Scientist: The target is an ACT domain-containing protein, and the site is an exposed strand and the helix beside it.

Target sequence: MPSFETVAPRADVWHTANAHCRVKYRLLAEAEADLLCRALNLFALQGLMPEQVHVERQDELLTMEILIEGLSWHRAQVLAEKLRNLISVCSVDLQSADTAWAAPVQATA

Starting minibinder, 79 residues: SKRISMSLDFKKISKEEMEKIAKKGGVKGSEEEVEKYILHVFFAVLFNYLEELSIEEVAKNKGIDPKVIEAFRKIVENQ

Folding the sequences together gives this model.
Amino acid sequence: MPSFETVAPRADVWHTANAHCRVKYRLLAEAEADLLCRALNLFALQGLMPEQVHVERQDELLTMEILIEGLSWHRAQVLAEKLRNLISVCSVDLQSADTAWAAPVQATA
Amino acid sequence: SKRISMSLDFKKISKEEMEKIAKKGGVKGSEEEVEKYILHVFFAVLFNYLEELSIEEVAKNKGIDPKVIEAFRKIVENQ
Repeated sequence: MPSFETVAPRADVWHTANAHCRVKYRLLAEAEADLLCRALNLFALQGLMPEQVHVERQDELLTMEILIEGLSWHRAQVLAEKLRNLISVCSVDLQSADTAWAAPVQATA
Repeated sequence: SKRISMSLDFKKISKEEMEKIAKKGGVKGSEEEVEKYILHVFFAVLFNYLEELSIEEVAKNKGIDPKVIEAFRKIVENQ
């Protein structure tokens, strides 16, 4: 089969190897207050300041959206995996918030 | 069933409002220092909502003046 994997974009090495991007996380989890603190502490330990935090709770389910800048795509993916490993987290979606995937720079997820 | 929805968006809270909240908490400094404090207060408000703790209990746990939590809670609830 041809190479069709969804691989995170490889940025231009000299300028974008450590380039920061703007990303959005969306967490779906069981509702407990300790979860929110643990999730946001993962960002704080990296010295990252969220631009927006949105939290919704419906009964036993909690959705948390975090818009954040100041990390590379690779770091964003590492943090997504750490979030997925938190107890009570059901899913984590990570999306780029800077540009559409059709931008001149080829994106591979 | 109960639904809770709360957001913190640094673009939707005026600098004046943020500075007012920070001043109540004894924080006076750069925009970054004020924003860090506002985020800390937001955590306290979320904790208060989710654990159904008293404002005094949350304030003690998070090291935040209860008046700050109450004032900020009104702002985020009205967003």

How do they meet?

Colleague: The binder's strand pairs with the backbone of the target's strand around V53, V55 and R57. Its second helix covers a greasy patch that includes target L36, L40 and M49. All structures and binding outcomes here are computed, and none has been checked by experiment. Each variant is built on, and compared with, the incumbent, the best design so far.

Scientist: What does F42→V + L46→R do? In the binder's second helix, F42 rests on target V53, and L46 on target L36 and V55.

Colleague: Predicted binding is greatly reduced, and no reliable pose emerges. Valine probably leaves a hollow while arginine forces charge into a hydrophobic patch, though their effects can't be separated.

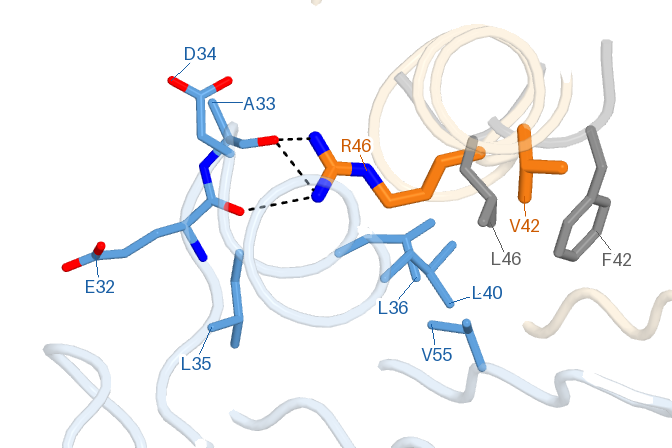
F42→V + L46→R near target L36, L40 and V55, with old side chains gray, new ones orange and target residues blue. Each close-up shows one of several predicted models, with close polar atoms joined by dashes; the text follows the consensus of the predictions, so the two can differ.

Scientist: Binder R3 forms a salt bridge with target E56. What about R3→A?

Colleague: Predicted binding is unchanged. Alanine only grazes target R57, so the bridge seems dispensable.

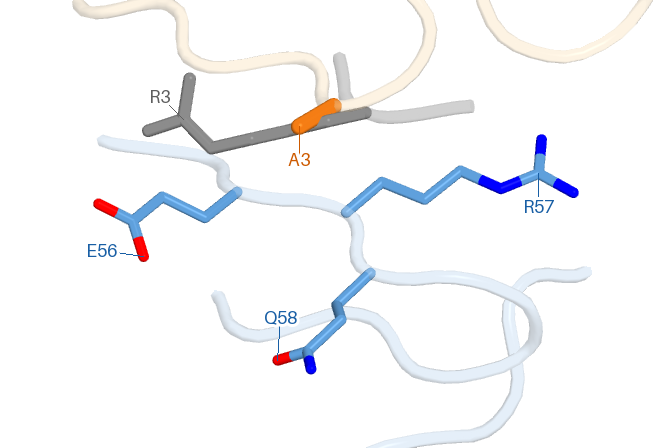
R3→A beside target E56, R57 and Q58.

Scientist: And M6→Q, where the binder's backbone hydrogen-bonds to that of target V55?

Colleague: Computed binding holds level. Glutamine keeps the bond, which needs no particular side-chain atoms.

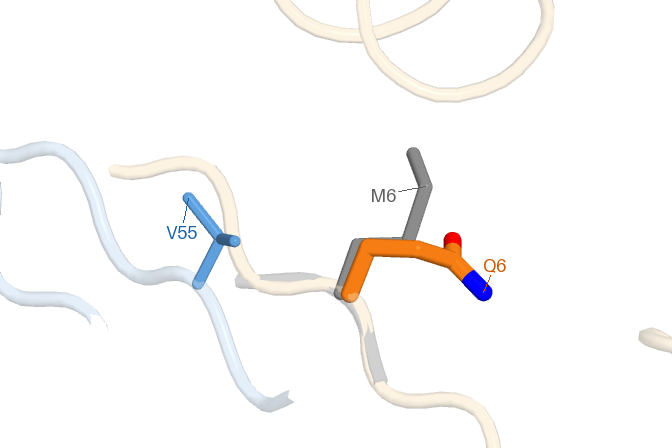
M6→Q opposite target V55.

Scientist: Take M6→I + E32→Q + L50→P. Binder M6 pairs with target V55, binder E32 has no steady partner, and binder L50 touches target A33 and L36.

Colleague: Computed binding goes down. The pairing survives and glutamine stays out of contact, but proline merely brushes target R57. Lacking a backbone NH, it may distort the helix, although this variant doesn't isolate it.

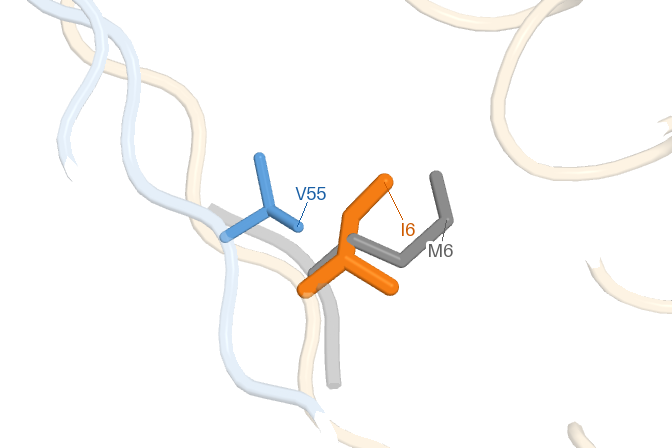
M6→I opposite target V55.

Scientist: What if that leucine against target A33 and L36 is replaced alone, with L50→A?

Colleague: That leaves predicted binding unchanged. Alanine makes a backbone hydrogen bond to target R57, and binder F47 moves from target A33 to L36. Leucine's bulk appears optional here.

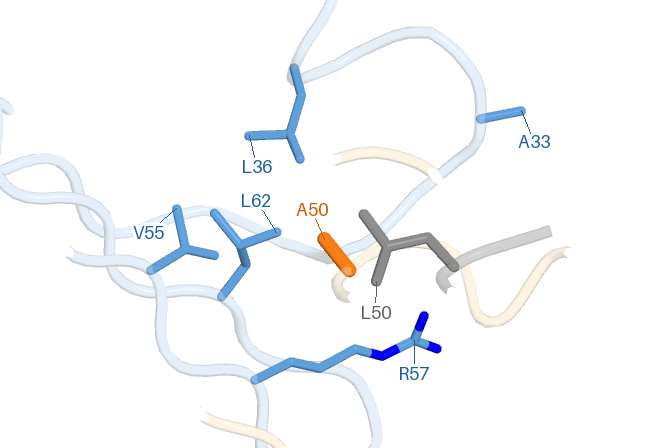
L50→A among target A33, L36, V55 and R57.

Scientist: How does L8→K fare? Binder L8 pairs with the backbone of target V53.

Colleague: Computed binding stays about the same. The pairing holds, but the pose shifts: binder K11 loses its salt bridge to target E51, while binder L39 gains target G47 and L48. Such losses and gains may cancel.

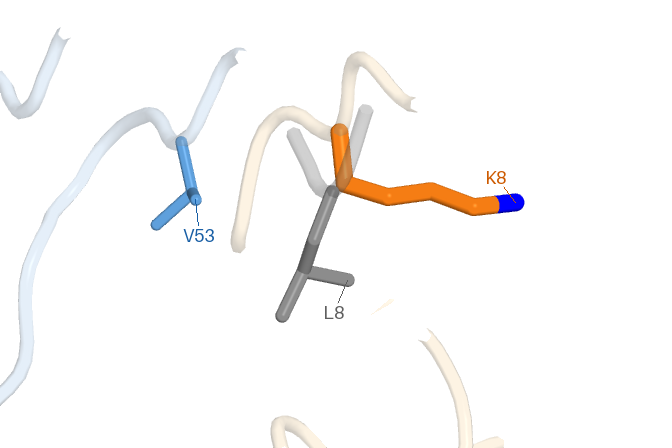
L8→K next to target V53.

Scientist: In the starting design, binder F47 leans on target A33. What comes of F47→E?

Colleague: Predicted binding is improved, and this becomes the incumbent. Glutamate lies near the like charge of target D34, so its own contacts don't explain the gain. Binder R3 and S5 now lie against target E56, and binder M18 against target M49, so the binder may settle better overall.

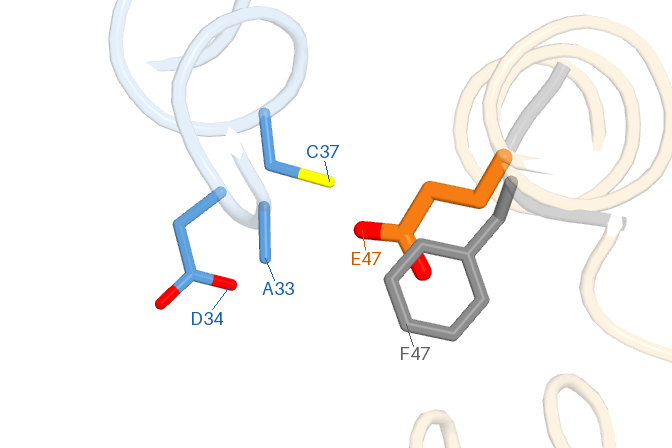
F47→E near target A33, D34 and C37.

Scientist: Consider R3→K + I4→L + L8→I. Binder R3 touches target Q58 and bridges to E56, while binder I4 and L8 pair with target R57 and V53.

Colleague: Computed binding goes up, and all three replacements are carried forward. Lysine keeps only the Q58 contact, both backbone pairings persist, and isoleucine adds packing against V53. Its branched side chain suits a strand and may help, but no single replacement can take the credit.

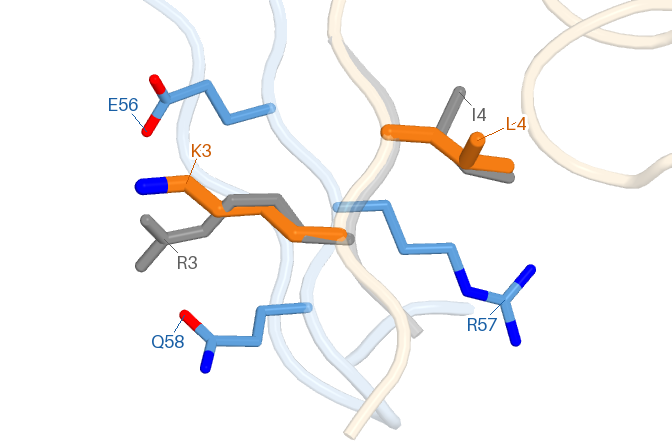
R3→K + I4→L along target E56, R57 and Q58.

Scientist: Binder H40 just skims target N41. Does H40→E matter?

Colleague: Predicted binding is unchanged. Glutamate finds no lasting partner, suggesting a peripheral position.

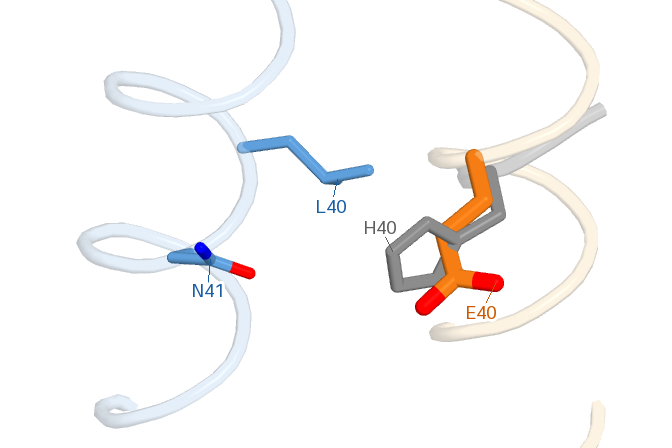
H40→E near target L40 and N41.

Scientist: What about M6→G + D9→N? Binder M6 pairs with target V55, and binder D9 touches and hydrogen-bonds to target Q52.

Colleague: Computed binding goes down sharply. Glycine still pairs with V55 and adds a backbone bond to target H54. Asparagine touches Q52 without the hydrogen bond, and binder S1 loses its bond to target Q58. Glycine's flexibility may destabilize the strand, though either replacement could contribute.

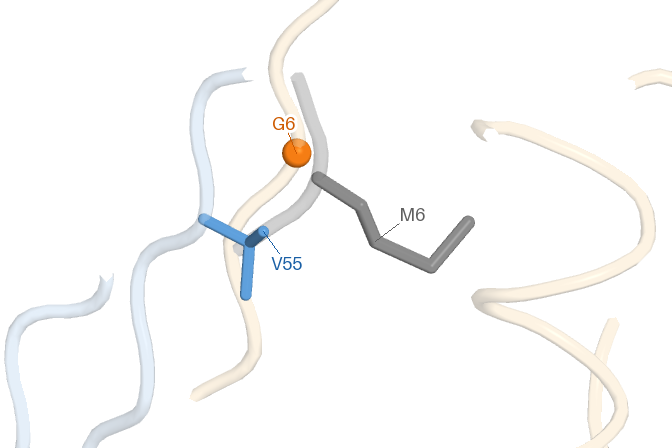
M6→G opposite target V55.

Scientist: And A22→L + L50→P? Binder A22, in the first helix, has no steady target contact. In the incumbent, L50 rests on target V55 and makes a backbone hydrogen bond to R57.

Colleague: Predicted binding is reduced. Neither new residue holds on to the target, and binder I8 loses its packing on target V53. Both variants with this proline fare worse while alanine is tolerated, which points to helix distortion without proving it.

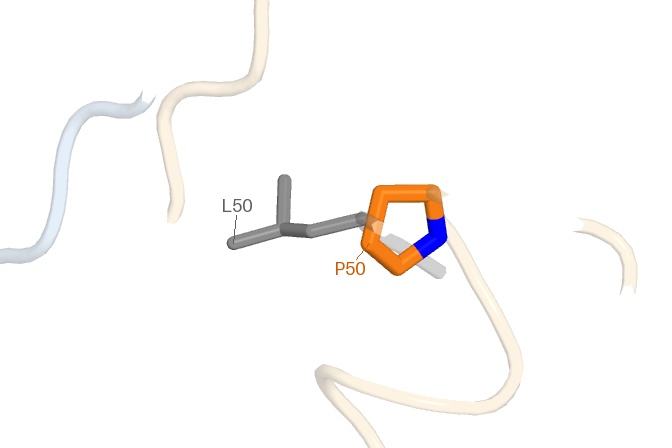
L50→P with the old binder overlaid on the new pose, and no target residue near enough to draw.

Scientist: How about L4→I + K11→S? Binder L4 pairs with target R57, and binder K11 forms salt bridges with target E51 and E69.

Colleague: There is no real change in computed binding. Isoleucine keeps the pairing, and serine scarcely reaches target E51. Those bridges probably add little, as is common where water competes for the charges.

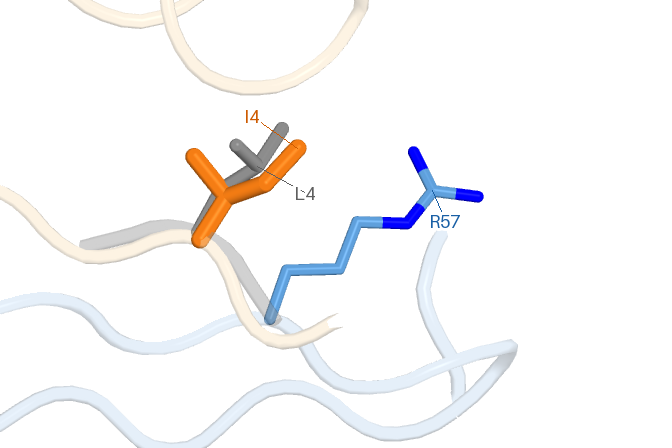
L4→I beside target R57.

Scientist: What happens with F43→A + E51→M? Binder F43 sits on target C37 and L40, while binder E51 has only glancing contact with target E32 and R57.

Colleague: Predicted binding is improved, giving a new incumbent. Alanine keeps the C37 contact, and methionine nestles among target A31, E32, A33, L36 and R57. A flexible, nonpolar chain plausibly fills that recess better than a carboxylate, though removing the phenyl ring may also help.

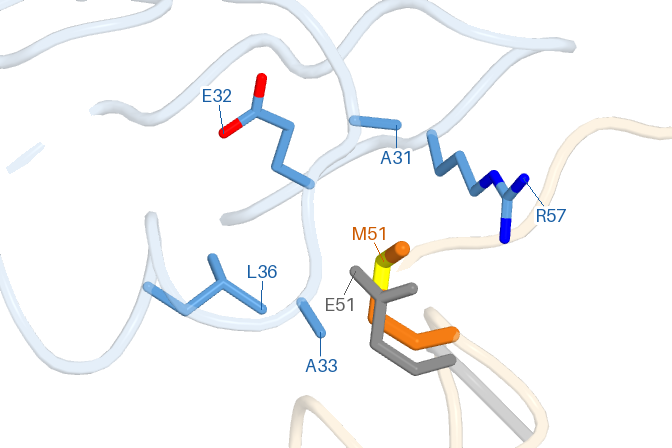
E51→M among target A31, E32, A33, L36 and R57.

Scientist: Then K36→A + A43→Q + M51→R? Binder K36 lies on target A44, binder A43 on target C37, and binder M51 in that recess.

Colleague: Here computed binding goes down. Glutamine adds contact with target L40 and a hydrogen bond to N41, but alanine loses A44 and arginine retains only A33. The lost packing probably outweighs the additions, with each replacement's share uncertain.

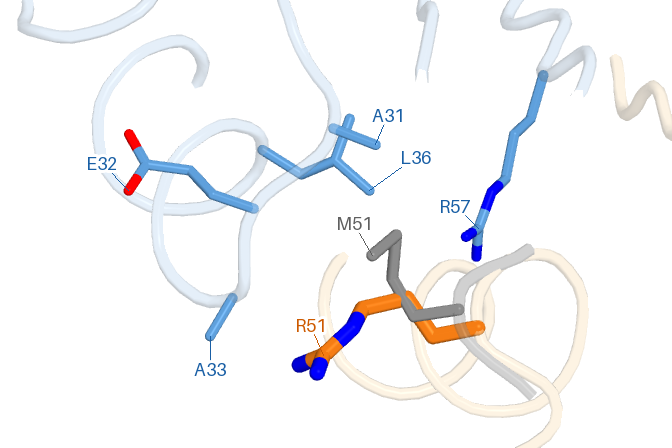
M51→R near target A31, E32, A33, L36 and R57.

Scientist: Binder L4 and M6 pair with target R57 and V55. What does L4→K + M6→Q do?

Colleague: Predicted binding is unchanged. Both backbone bonds persist, though binder F42 slips off target L40. Polar side chains seem acceptable at these positions.

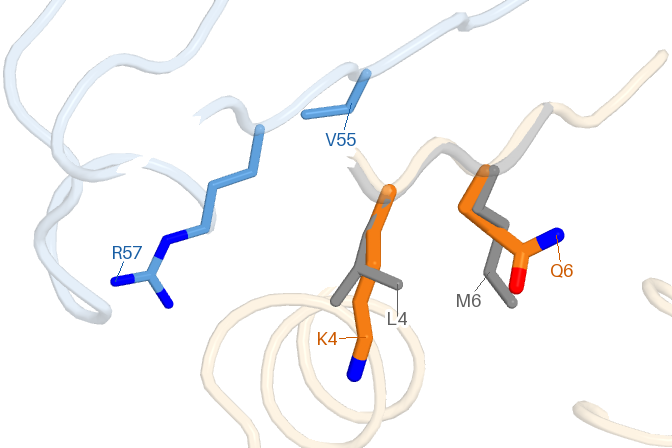
L4→K + M6→Q opposite target V55 and R57.

Scientist: And L4→E + M6→L, at those same pairings?

Colleague: Computed binding again holds steady, with both bonds intact. Binder position 4 accepts either charge, so its contribution probably comes from the backbone.

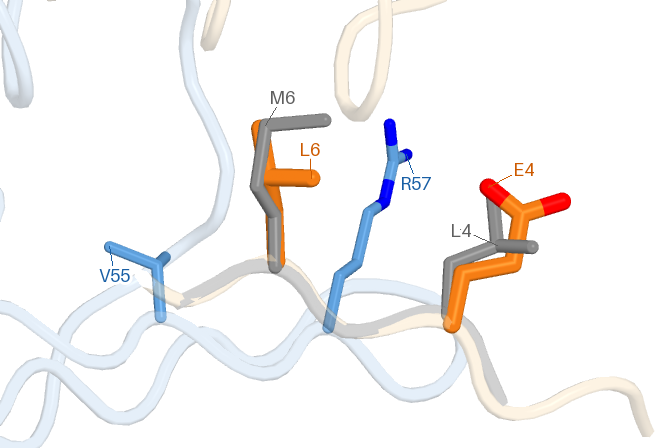
L4→E + M6→L opposite target V55 and R57.

Scientist: What of D9→Y, replacing the aspartate that hydrogen-bonds to target Q52?

Colleague: Predicted binding is essentially unchanged. Tyrosine lies against Q52 without that bond. Since the bond looks expendable, glycine becomes the likelier cause of the drop with M6→G + D9→N.

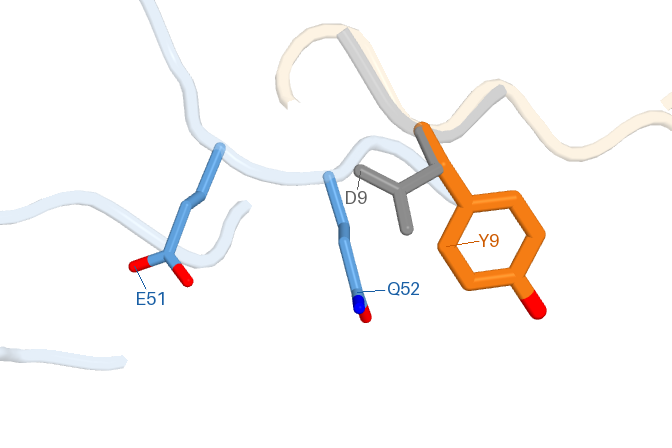
D9→Y beside target E51 and Q52.

Scientist: Binder F10, in the loop after the strand, covers target M49, P50 and E51 and bonds to the E51 backbone. How does F10→V do?

Colleague: Predicted binding is reduced. Valine keeps the same partners, so those alone don't explain it. It may cover them less fully than the ring does. Elsewhere, binder K11 approaches the like charge of target R22, and binder E32 leaves target G47.

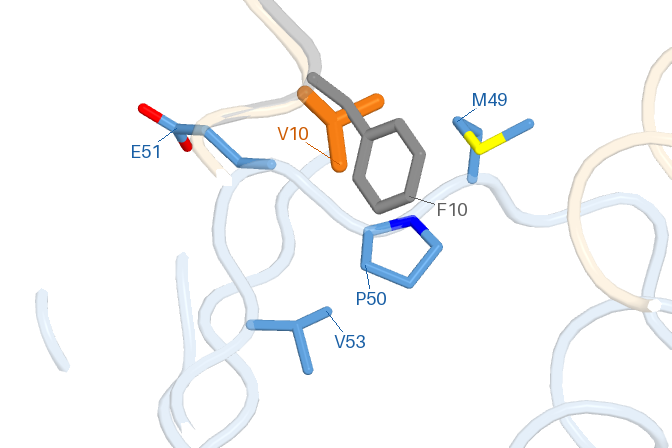
F10→V against target M49, P50, E51 and V53.

Scientist: Which design ranks highest overall?

Colleague: The incumbent carrying R3→K + I4→L + L8→I + F43→A + F47→E + E51→M. Its predicted binding is greatly improved over the start, and its interface is modelled with confidence.

Its sequence: SKKLSMSIDFKKISKEEMEKIAKKGGVKGSEEEVEKYILHVFAAVLENYLMELSIEEVAKNKGIDPKVIEAFRKIVENQ

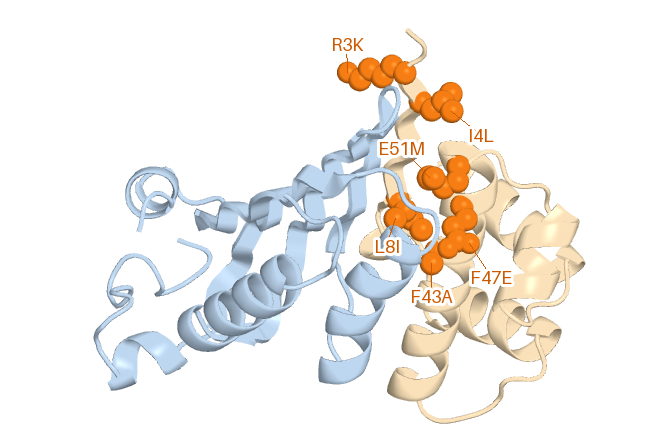
The whole final complex, with the target pale blue, the binder pale orange and side chains that differ from the start as orange spheres.

Scientist: So what does this target want from a binder?

Colleague: The predictions favor a strand whose positions 4, 6 and 8 pair with the backbone of target R57, V55 and V53. Side chains there can vary widely, although isoleucine at 8 offers extra packing. Just beyond the strand, phenylalanine at 10 does better than valine over target M49 and P50.

They also favor a hydrophobic helix face: binder L39 on target A44, M49 and P50, binder F42 on target L40 and V53, and binder L46 on target L36 and V55. Methionine at 51, reaching toward target A33 and L36, does well together with alanine at 43. Glutamate beats phenylalanine at 47, for reasons that remain unclear. The salt bridges from binder positions 3 and 11 seem to matter little.

What to avoid is inferred mostly from combined replacements. The predictions argue against glycine in the middle of the strand, proline at 50, a smaller side chain at 42, and arginine at 46 or 51, where nonpolar side chains cover the target's hydrophobic surface.